The target was a DUF4248 domain-containing protein from an unclassified Bacteroides, and the sequence used may be just one domain of it. The site of interest was a helical surface with an adjoining loop, offering a mix of hydrophobic, polar and charged side chains.

Target sequence: MHQTLTPRSYGVKELASIYFPNIAPASASIRLKRWIRTTPALLTALAETNYRLSSRILTPRQVEIICTEFGQP

The binder was an antibody Fv, made of the variable domains of a heavy chain (HC) and a light chain (LC).

Starting design: VH: EVQLVESGGGLVQPGGSLRLSCAASGFDISSYSMHWVRQAPGKGLEWVAYIFVSMGSTSYADSVKGRFTISADTSKNTAYLQMNSLRAEDTAVYYCARDDPKIDEDTGIVYLLGAAYWGQGTLVTVSS VL: DIQMTQSPSSLSASVGDRVTITCRASQSIDDYLAWYQQKPGKAPKLLIYSASRLHSGVPSRFSGSRSGTDFTLTISSLQPEDFATYYCQQLYERPRTFGQGTKVEIK

The two are predicted to dock like this:
Amino acid sequence: MHQTLTPRSYGVKELASIYFPNIAPASASIRLKRWIRTTPALLTALAETNYRLSSRILTPRQVEIICTEFGQP
Amino acid sequence: EVQLVESGGGLVQPGGSLRLSCAASGFDISSYSMHWVRQAPGKGLEWVAYIFVSMGSTSYADSVKGRFTISADTSKNTAYLQMNSLRAEDTAVYYCARDDPKIDEDTGIVYLLGAAYWGQGTLVTVSS
Amino acid sequence: DIQMTQSPSSLSASVGDRVTITCRASQSIDDYLAWYQQKPGKAPKLLIYSASRLHSGVPSRFSGSRSGTDFTLTISSLQPEDFATYYCQQLYERPRTFGQGTKVEIK
Repeated sequence: MHQTLTPRSYGVKELASIYFPNIAPASASIRLKRWIRTTPALLTALAETNYRLSSRILTPRQVEIICTEFGQP
Repeated sequence: EVQLVESGGGLVQPGGSLRLSCAASGFDISSYSMHWVRQAPGKGLEWVAYIFVSMGSTSYADSVKGRFTISADTSKNTAYLQMNSLRAEDTAVYYCARDDPKIDEDTGIVYLLGAAYWGQGTLVTVSS
Repeated sequence: DIQMTQSPSSLSASVGDRVTITCRASQSIDDYLAWYQQKPGKAPKLLIYSASRLHSGVPSRFSGSRSGTDFTLTISSLQPEDFATYYCQQLYERPRTFGQGTKVEIK
């Protein structure tokens, strides 16, 4: 059975480390932000939720949007 | 140069079907969200449909839900609006538009511009 | 759905006049509001995004502001090319509803 993320708030480093478990959390965070930044349609969907690239914490809705675009970790 | 060109409009009888095309150039539609907006003669703008092309996520105005289908063919860089069960009130110029975000690099805020790029429109007339 | 109530529906003005157009949202939409200009036979043109930010290439005589759920487009000194119909659009949720439009005519 495919395991999905718990629907809750995540730290950006926390979520990034789930997607990129084999690199340092800071590097994972940079990579996740690069994915987000280079996907205009994802930025559009996140902008609807008051998302900022400088955010350290993601709301449950923002996590859902990211996971839908990039798939479950 | 970003361009959007709608086509496929014309005269159709009530209950009929029509497929509109929005050919995109200067960007890859798989990276963007696309919209259809219509304007009945002498009337205001009405948002019709949305597609998040890479995910295939769609949404529709209540007035067209169940009758219209938005889609995209990324190999042709083209969005479509399939319009079924057409009614006289569907008579309008149909525009496609690209949904654009903008990042303020100083603050990291992501702004939603709305529709910065529009096609020229294509006229659909539904009449007996 | 969020209703956008635009006023006035039309106005007459002379070149050089200060013109103010108002749009009221039926609920909070934060700053998720765009303003468009449309001339007959043409597609709309984006003027203002995020309630108050000027889109690239738009003359500085255009400005936007917000007070709660009331949004205002101001043209500080009307020019001949500004006679057009203006629309607001909320971008907070789908459907992304438009106001009914304000036609600005020559007096």

Numbering runs sequentially along each chain shown and follows no antibody scheme. Binder residues carry an HC or LC label, and unlabelled residues belong to the target. All complexes were modelled and all binding outcomes predicted from them, with nothing measured. The starting design had no reliable placement on the target, and it served as the initial best design so far.

The first mutant combined HC D100S and HC I103T in CDR-H3 with LC Y32W in CDR-L1. With these mutations, binding was expected to decrease relative to the best design so far. Together they removed a negative charge, made a hydrophobic side chain smaller and more polar, and enlarged an aromatic ring. The binder had no dependable position before or after, so the loss could not be traced to a contact or to any one mutation. The mutant was dropped.

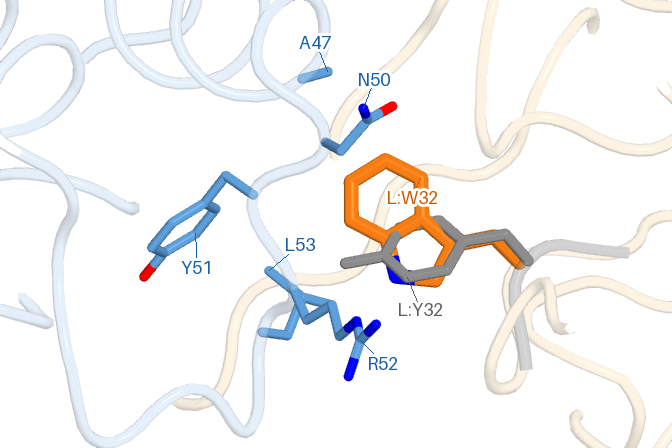
LC Y32W near target A47, N50 and R52, with the old binder laid onto the new pose, the old side chain in gray, the new one in orange and target residues in blue. Each close-up shows one of several predicted models, with close polar atoms joined by dashes; a bond that most other predictions lack is treated as absent in the text.

After LC R94Y in CDR-L3, the binder was predicted to hold the target about as tightly as the best design so far. A flexible, positively charged side chain became a neutral aromatic one, but the placement remained uncertain and neither residue could be assigned a partner. The mutation was not kept.

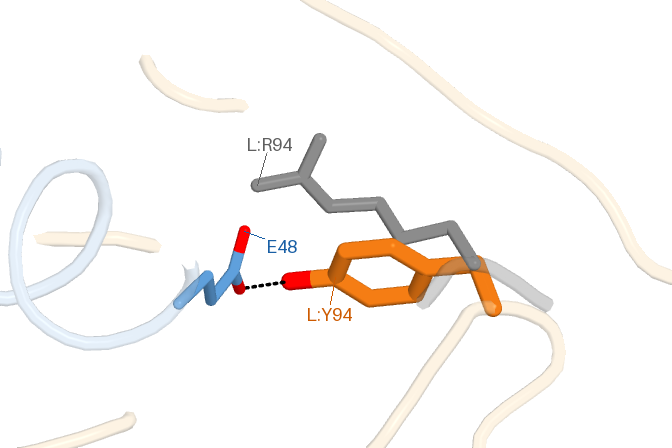
LC R94Y beside target E48.

Following HC M55Y in CDR-H2, predicted binding was essentially unaltered. Tyrosine offers a broad, rigid face and a hydroxyl where methionine offers a pliable hydrophobic chain. Neither gave the model a settled complex, and the methionine stayed.

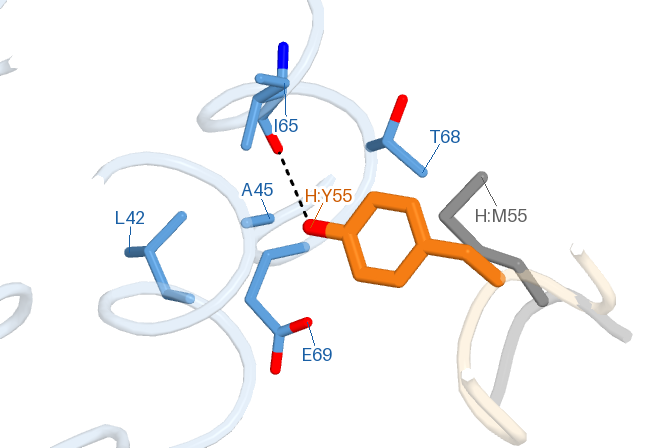
HC M55Y near target A45, I65 and T68, with the old binder laid onto the new pose.

The next mutation was LC R96H in CDR-L3, and the modelled hold on the target was neither tighter nor looser. Histidine is shorter than arginine and mostly uncharged at neutral pH. With the binder's position still unresolved, this said little about whether the charge was useful. The arginine was retained.

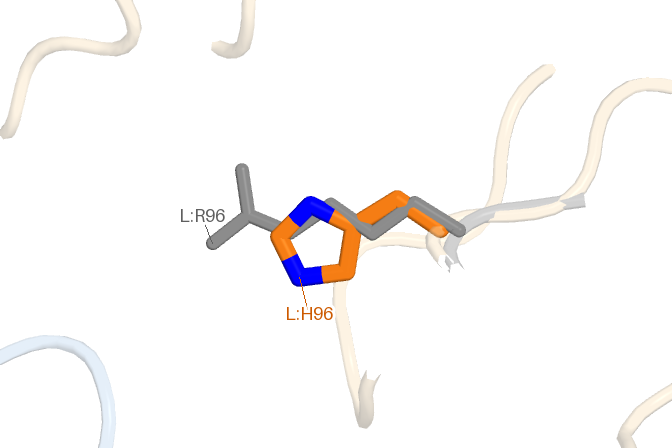
LC R96H, with the old binder laid onto the new pose and no target residue close enough to be drawn.

With HC G108N in CDR-H3, binding was expected to stay level with the best design so far. Asparagine adds a polar side chain and takes away some of glycine's backbone freedom. No trustworthy interface emerged in which to judge either effect, and the glycine remained.

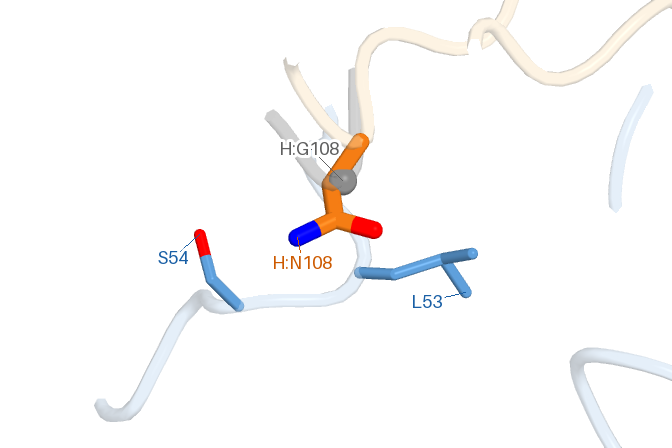
HC G108N beside target L53 and S54.

After HC Y32L in CDR-H1, the binder was predicted to hold the target more loosely than the best design so far. Leucine kept hydrophobic character but gave up the ring and its hydroxyl. Because this was a single mutation, it suggested that something about the tyrosine was useful, although there were no reliable contacts to show what. It was discarded.

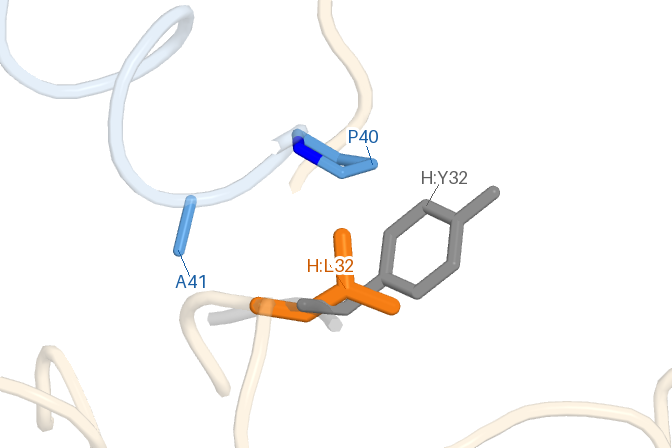
HC Y32L beside target P40 and A41.

Following HC S31G and HC Y32K in CDR-H1, together with LC L91D in CDR-L3, predicted binding was reduced. The mutant loosened the CDR-H1 backbone and put charges in place of an aromatic and an aliphatic side chain. The result agreed with a preference for tyrosine at HC 32, but the placement was still uncertain and any of the three mutations could have contributed. None was carried forward.

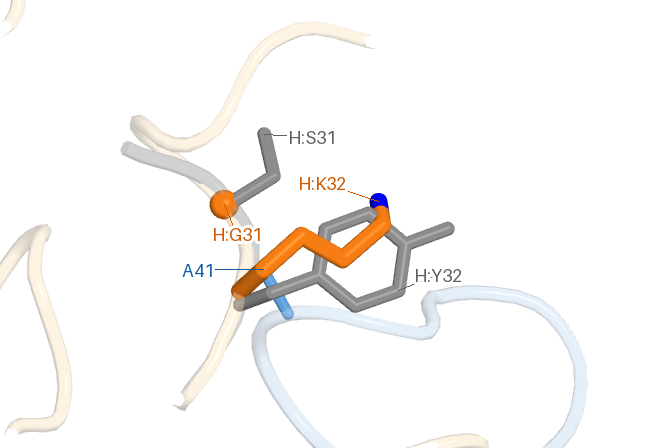
HC S31G and HC Y32K near target A41, with the old binder laid onto the new pose.

Another mutant joined HC Y32A with LC L91Y and LC Y92F in CDR-L3, and its modelled hold on the target was looser. It cut HC 32 back to a methyl group, added a ring at LC 91 and removed a hydroxyl at LC 92. Again there was no settled interface to interpret. Leucine, lysine and alanine at HC 32 had now all appeared in mutants with weaker predicted binding, though only leucine had been tested alone. The set was rejected.

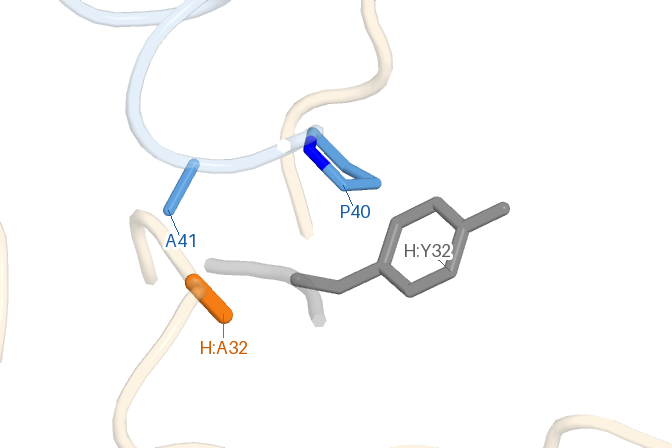
HC Y32A beside target P40 and A41.

With HC S33T in CDR-H1, HC S54L in CDR-H2 and LC R96Y in CDR-L3, binding was expected to stay about level with the best design so far. The added bulk and lost positive charge did not fix the binder in place. The individual effects may have been small or may have cancelled, and the starting design remained the reference.

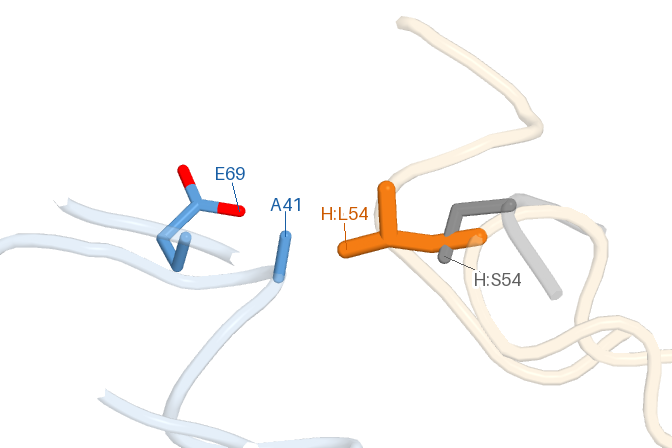
HC S54L near target A41 and E69, with the old binder laid onto the new pose.

After HC P101I and HC I103M in CDR-H3, along with LC D30Y in CDR-L1, the binder was predicted to hold the target more loosely than the best design so far. The mutant removed proline's backbone constraint, exchanged a branched side chain for a flexible one, and replaced an acid with an aromatic ring. With no credible docking on either side of the comparison, the cause stayed unknown. These mutations were dropped.

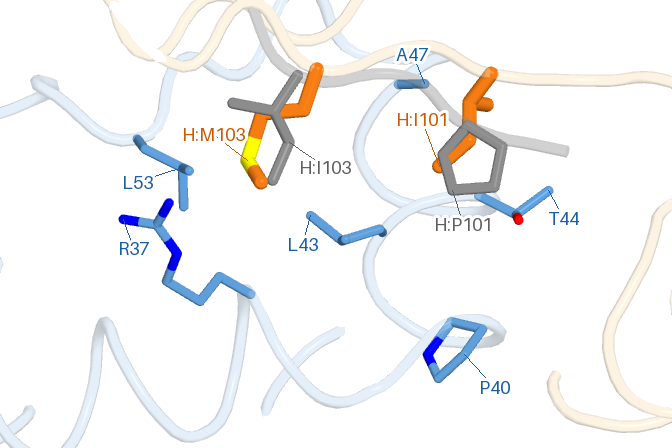
HC P101I and HC I103M near target R37, P40, L43 and L53.

Following HC I109L in CDR-H3, predicted binding was greatly enhanced. The binder went from an uncertain placement to a defined complex, in which HC L109 lay against R52 in the target loop. Arginine has a hydrocarbon stretch below its charged tip that suits a nonpolar neighbour. Leucine is the same size as isoleucine but branches farther from the backbone, which may have let CDR-H3 settle along the target loop more easily. The packing on R52 alone seemed too modest to explain so large a change. This mutant became the best design so far.

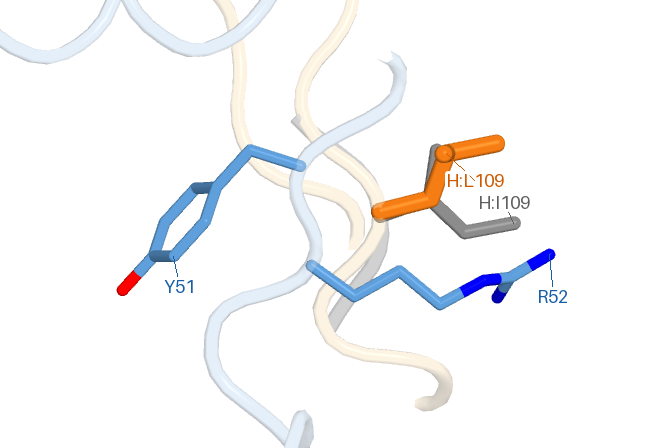
HC I109L beside target Y51 and R52.

The next mutation, made on that background, was HC V110L in CDR-H3, and the modelled hold on the target was looser. Valine had nestled against L43, A47 and Y51. Leucine kept those partners, reached L46 and formed a backbone-to-backbone hydrogen bond with Y51.

Elsewhere, HC S31 traded a backbone hydrogen bond with A41 for one with T44 and packed against A41. HC F52 moved from L42 to T44, and HC M55 lost touch with T68. The longer side chain may have crowded a hollow that valine already fitted, but the contacts did not clearly account for the decline. Valine was kept.

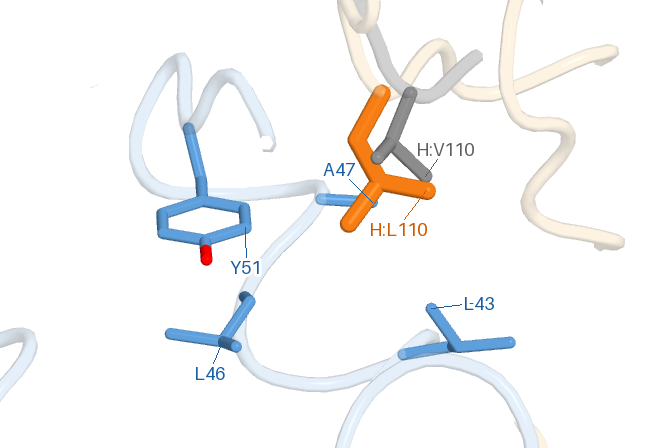
HC V110L among target L43, L46, A47 and Y51.

With LC Y32F in CDR-L1, binding was expected to increase relative to the best design so far. The tyrosine had hydrogen-bonded to N50 and to the backbone of A47, whereas the phenylalanine made no lasting contact with the target. HC P101 also lost its packing on P40.

HC S31 gained the same contacts as in the HC V110L mutant, and HC F52 and HC M55 shifted in the same way, so those movements could not explain the opposite outcomes. Perhaps the hydroxyl's bonds had not repaid the cost of taking it out of water, but the contacts left the gain unexplained. LC Y32F joined HC I109L in the best design so far.

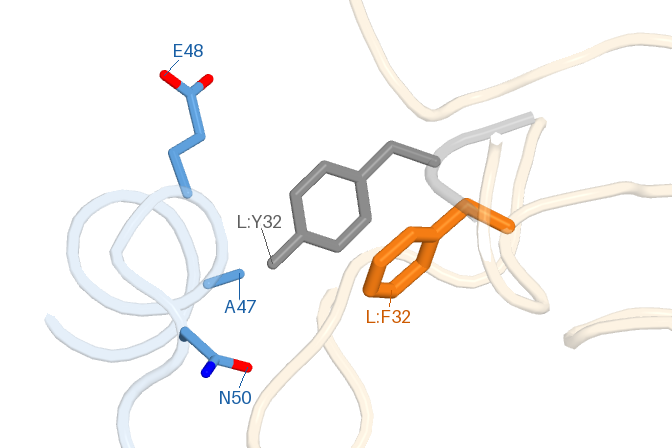
LC Y32F near target A47, E48 and N50.

After HC P101Y and HC Y111H in CDR-H3, together with LC R94Y in CDR-L3, the binder was predicted to hold the target far more tightly than the best design so far. HC P101 had touched only L43, while the tyrosine spread across P40, L43 and T44, a largely nonpolar helical patch well suited to a flat ring. HC 111 merely grazed A47 as either residue. At LC 94, a salt bridge with E48 gave way to a hydrogen bond with the same glutamate.

HC M55 now packed against I65 and T68. Against these gains, HC T107 lost a hydrogen bond to R52, HC L112 left T44, and HC D99 came close to the like-charged E48. The broader packing at HC 101 was a plausible source of the improvement, but no mutant isolated it. LC R94Y had made no clear difference alone, though that was before the binder had a defined position. All three mutations were carried forward.

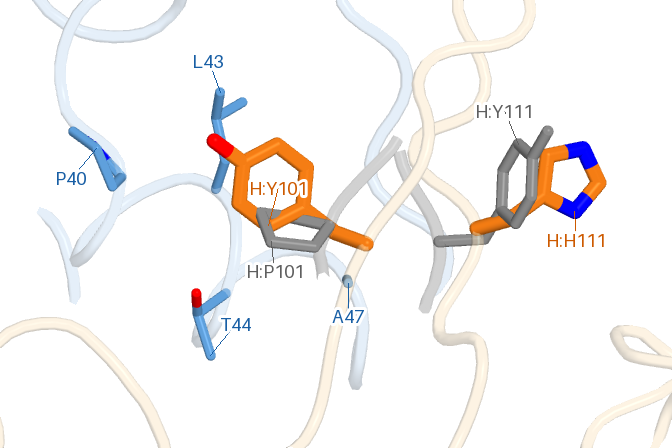
HC P101Y and HC Y111H near target P40, L43, T44 and A47.

Following HC S31D in CDR-H1, predicted binding was essentially unaltered. Serine had packed against A41 and hydrogen-bonded to T44 through a backbone group. Aspartate preserved both interactions and also touched P40. Its charge found no partner, which may explain why the extra contact brought no clear benefit. The serine stayed.

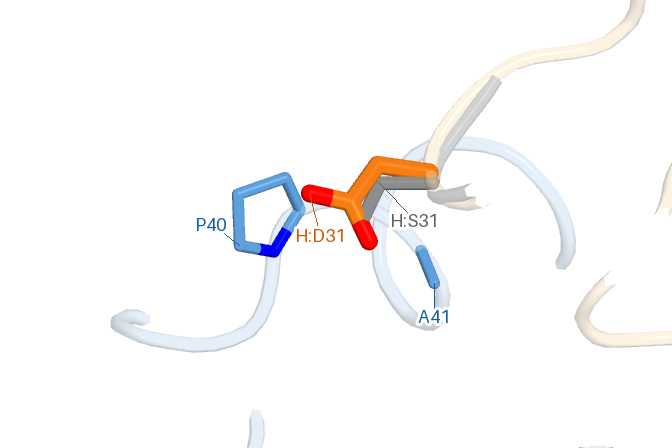
HC S31D beside target P40 and A41.

The overall best design therefore carried HC P101Y, HC I109L, HC Y111H, LC Y32F and LC R94Y. Its predicted binding was far stronger than that of the starting design, and its interface was modelled with confidence.

Final design: VH: EVQLVESGGGLVQPGGSLRLSCAASGFDISSYSMHWVRQAPGKGLEWVAYIFVSMGSTSYADSVKGRFTISADTSKNTAYLQMNSLRAEDTAVYYCARDDYKIDEDTGLVHLLGAAYWGQGTLVTVSS VL: DIQMTQSPSSLSASVGDRVTITCRASQSIDDFLAWYQQKPGKAPKLLIYSASRLHSGVPSRFSGSRSGTDFTLTISSLQPEDFATYYCQQLYEYPRTFGQGTKVEIK

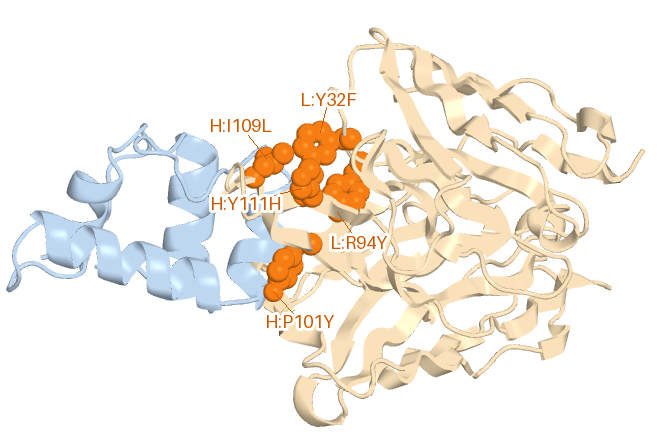
The whole final complex, with the target in pale blue, the binder in pale orange and the side chains that differ from the start as orange spheres.

The predictions favored a binder whose CDR-H3 covered the helical face and ran along the adjoining loop. In the final model, aromatic HC Y101 covered P40, L43 and T44, and hydrophobic HC I103 packed on R37, L43 and L53. HC L109 lay against N50 and R52, compact HC V110 fitted among L43, A47 and Y51, and HC L112 rested on A47 and E48. Backbone hydrogen bonds tied HC T107, HC G108 and HC V110 to S54, L53 and Y51, respectively. Single mutations supported leucine over isoleucine at HC 109 and valine over leucine at HC 110.

Around this core, the models favored aromatic or otherwise nonpolar surfaces, with HC Y32 on P40, HC F52 on A41, T44 and A45, and HC M55 on A45, I65 and T68. At LC 32, phenylalanine was preferred to tyrosine, and in the final complex it packed against E48 and N50. HC 31 accepted either serine or aspartate. The polar side-chain anchors were salt bridges from HC E105 to R37 and from LC R96 to E48, plus hydrogen bonds from LC Y94 to E48 and from LC D30 to N50. These were seen in the model, but their individual worth was not established.

The predictions argued against lengthening HC V110 to leucine, keeping the hydroxyl at LC 32 and, more tentatively, giving up the tyrosine at HC 32. The acidic HC D99 beside E48 remained a possible liability that was never tested. Extra contacts alone were a poor guide, since HC V110L and HC S31D both added them at the mutated position without improving predicted binding.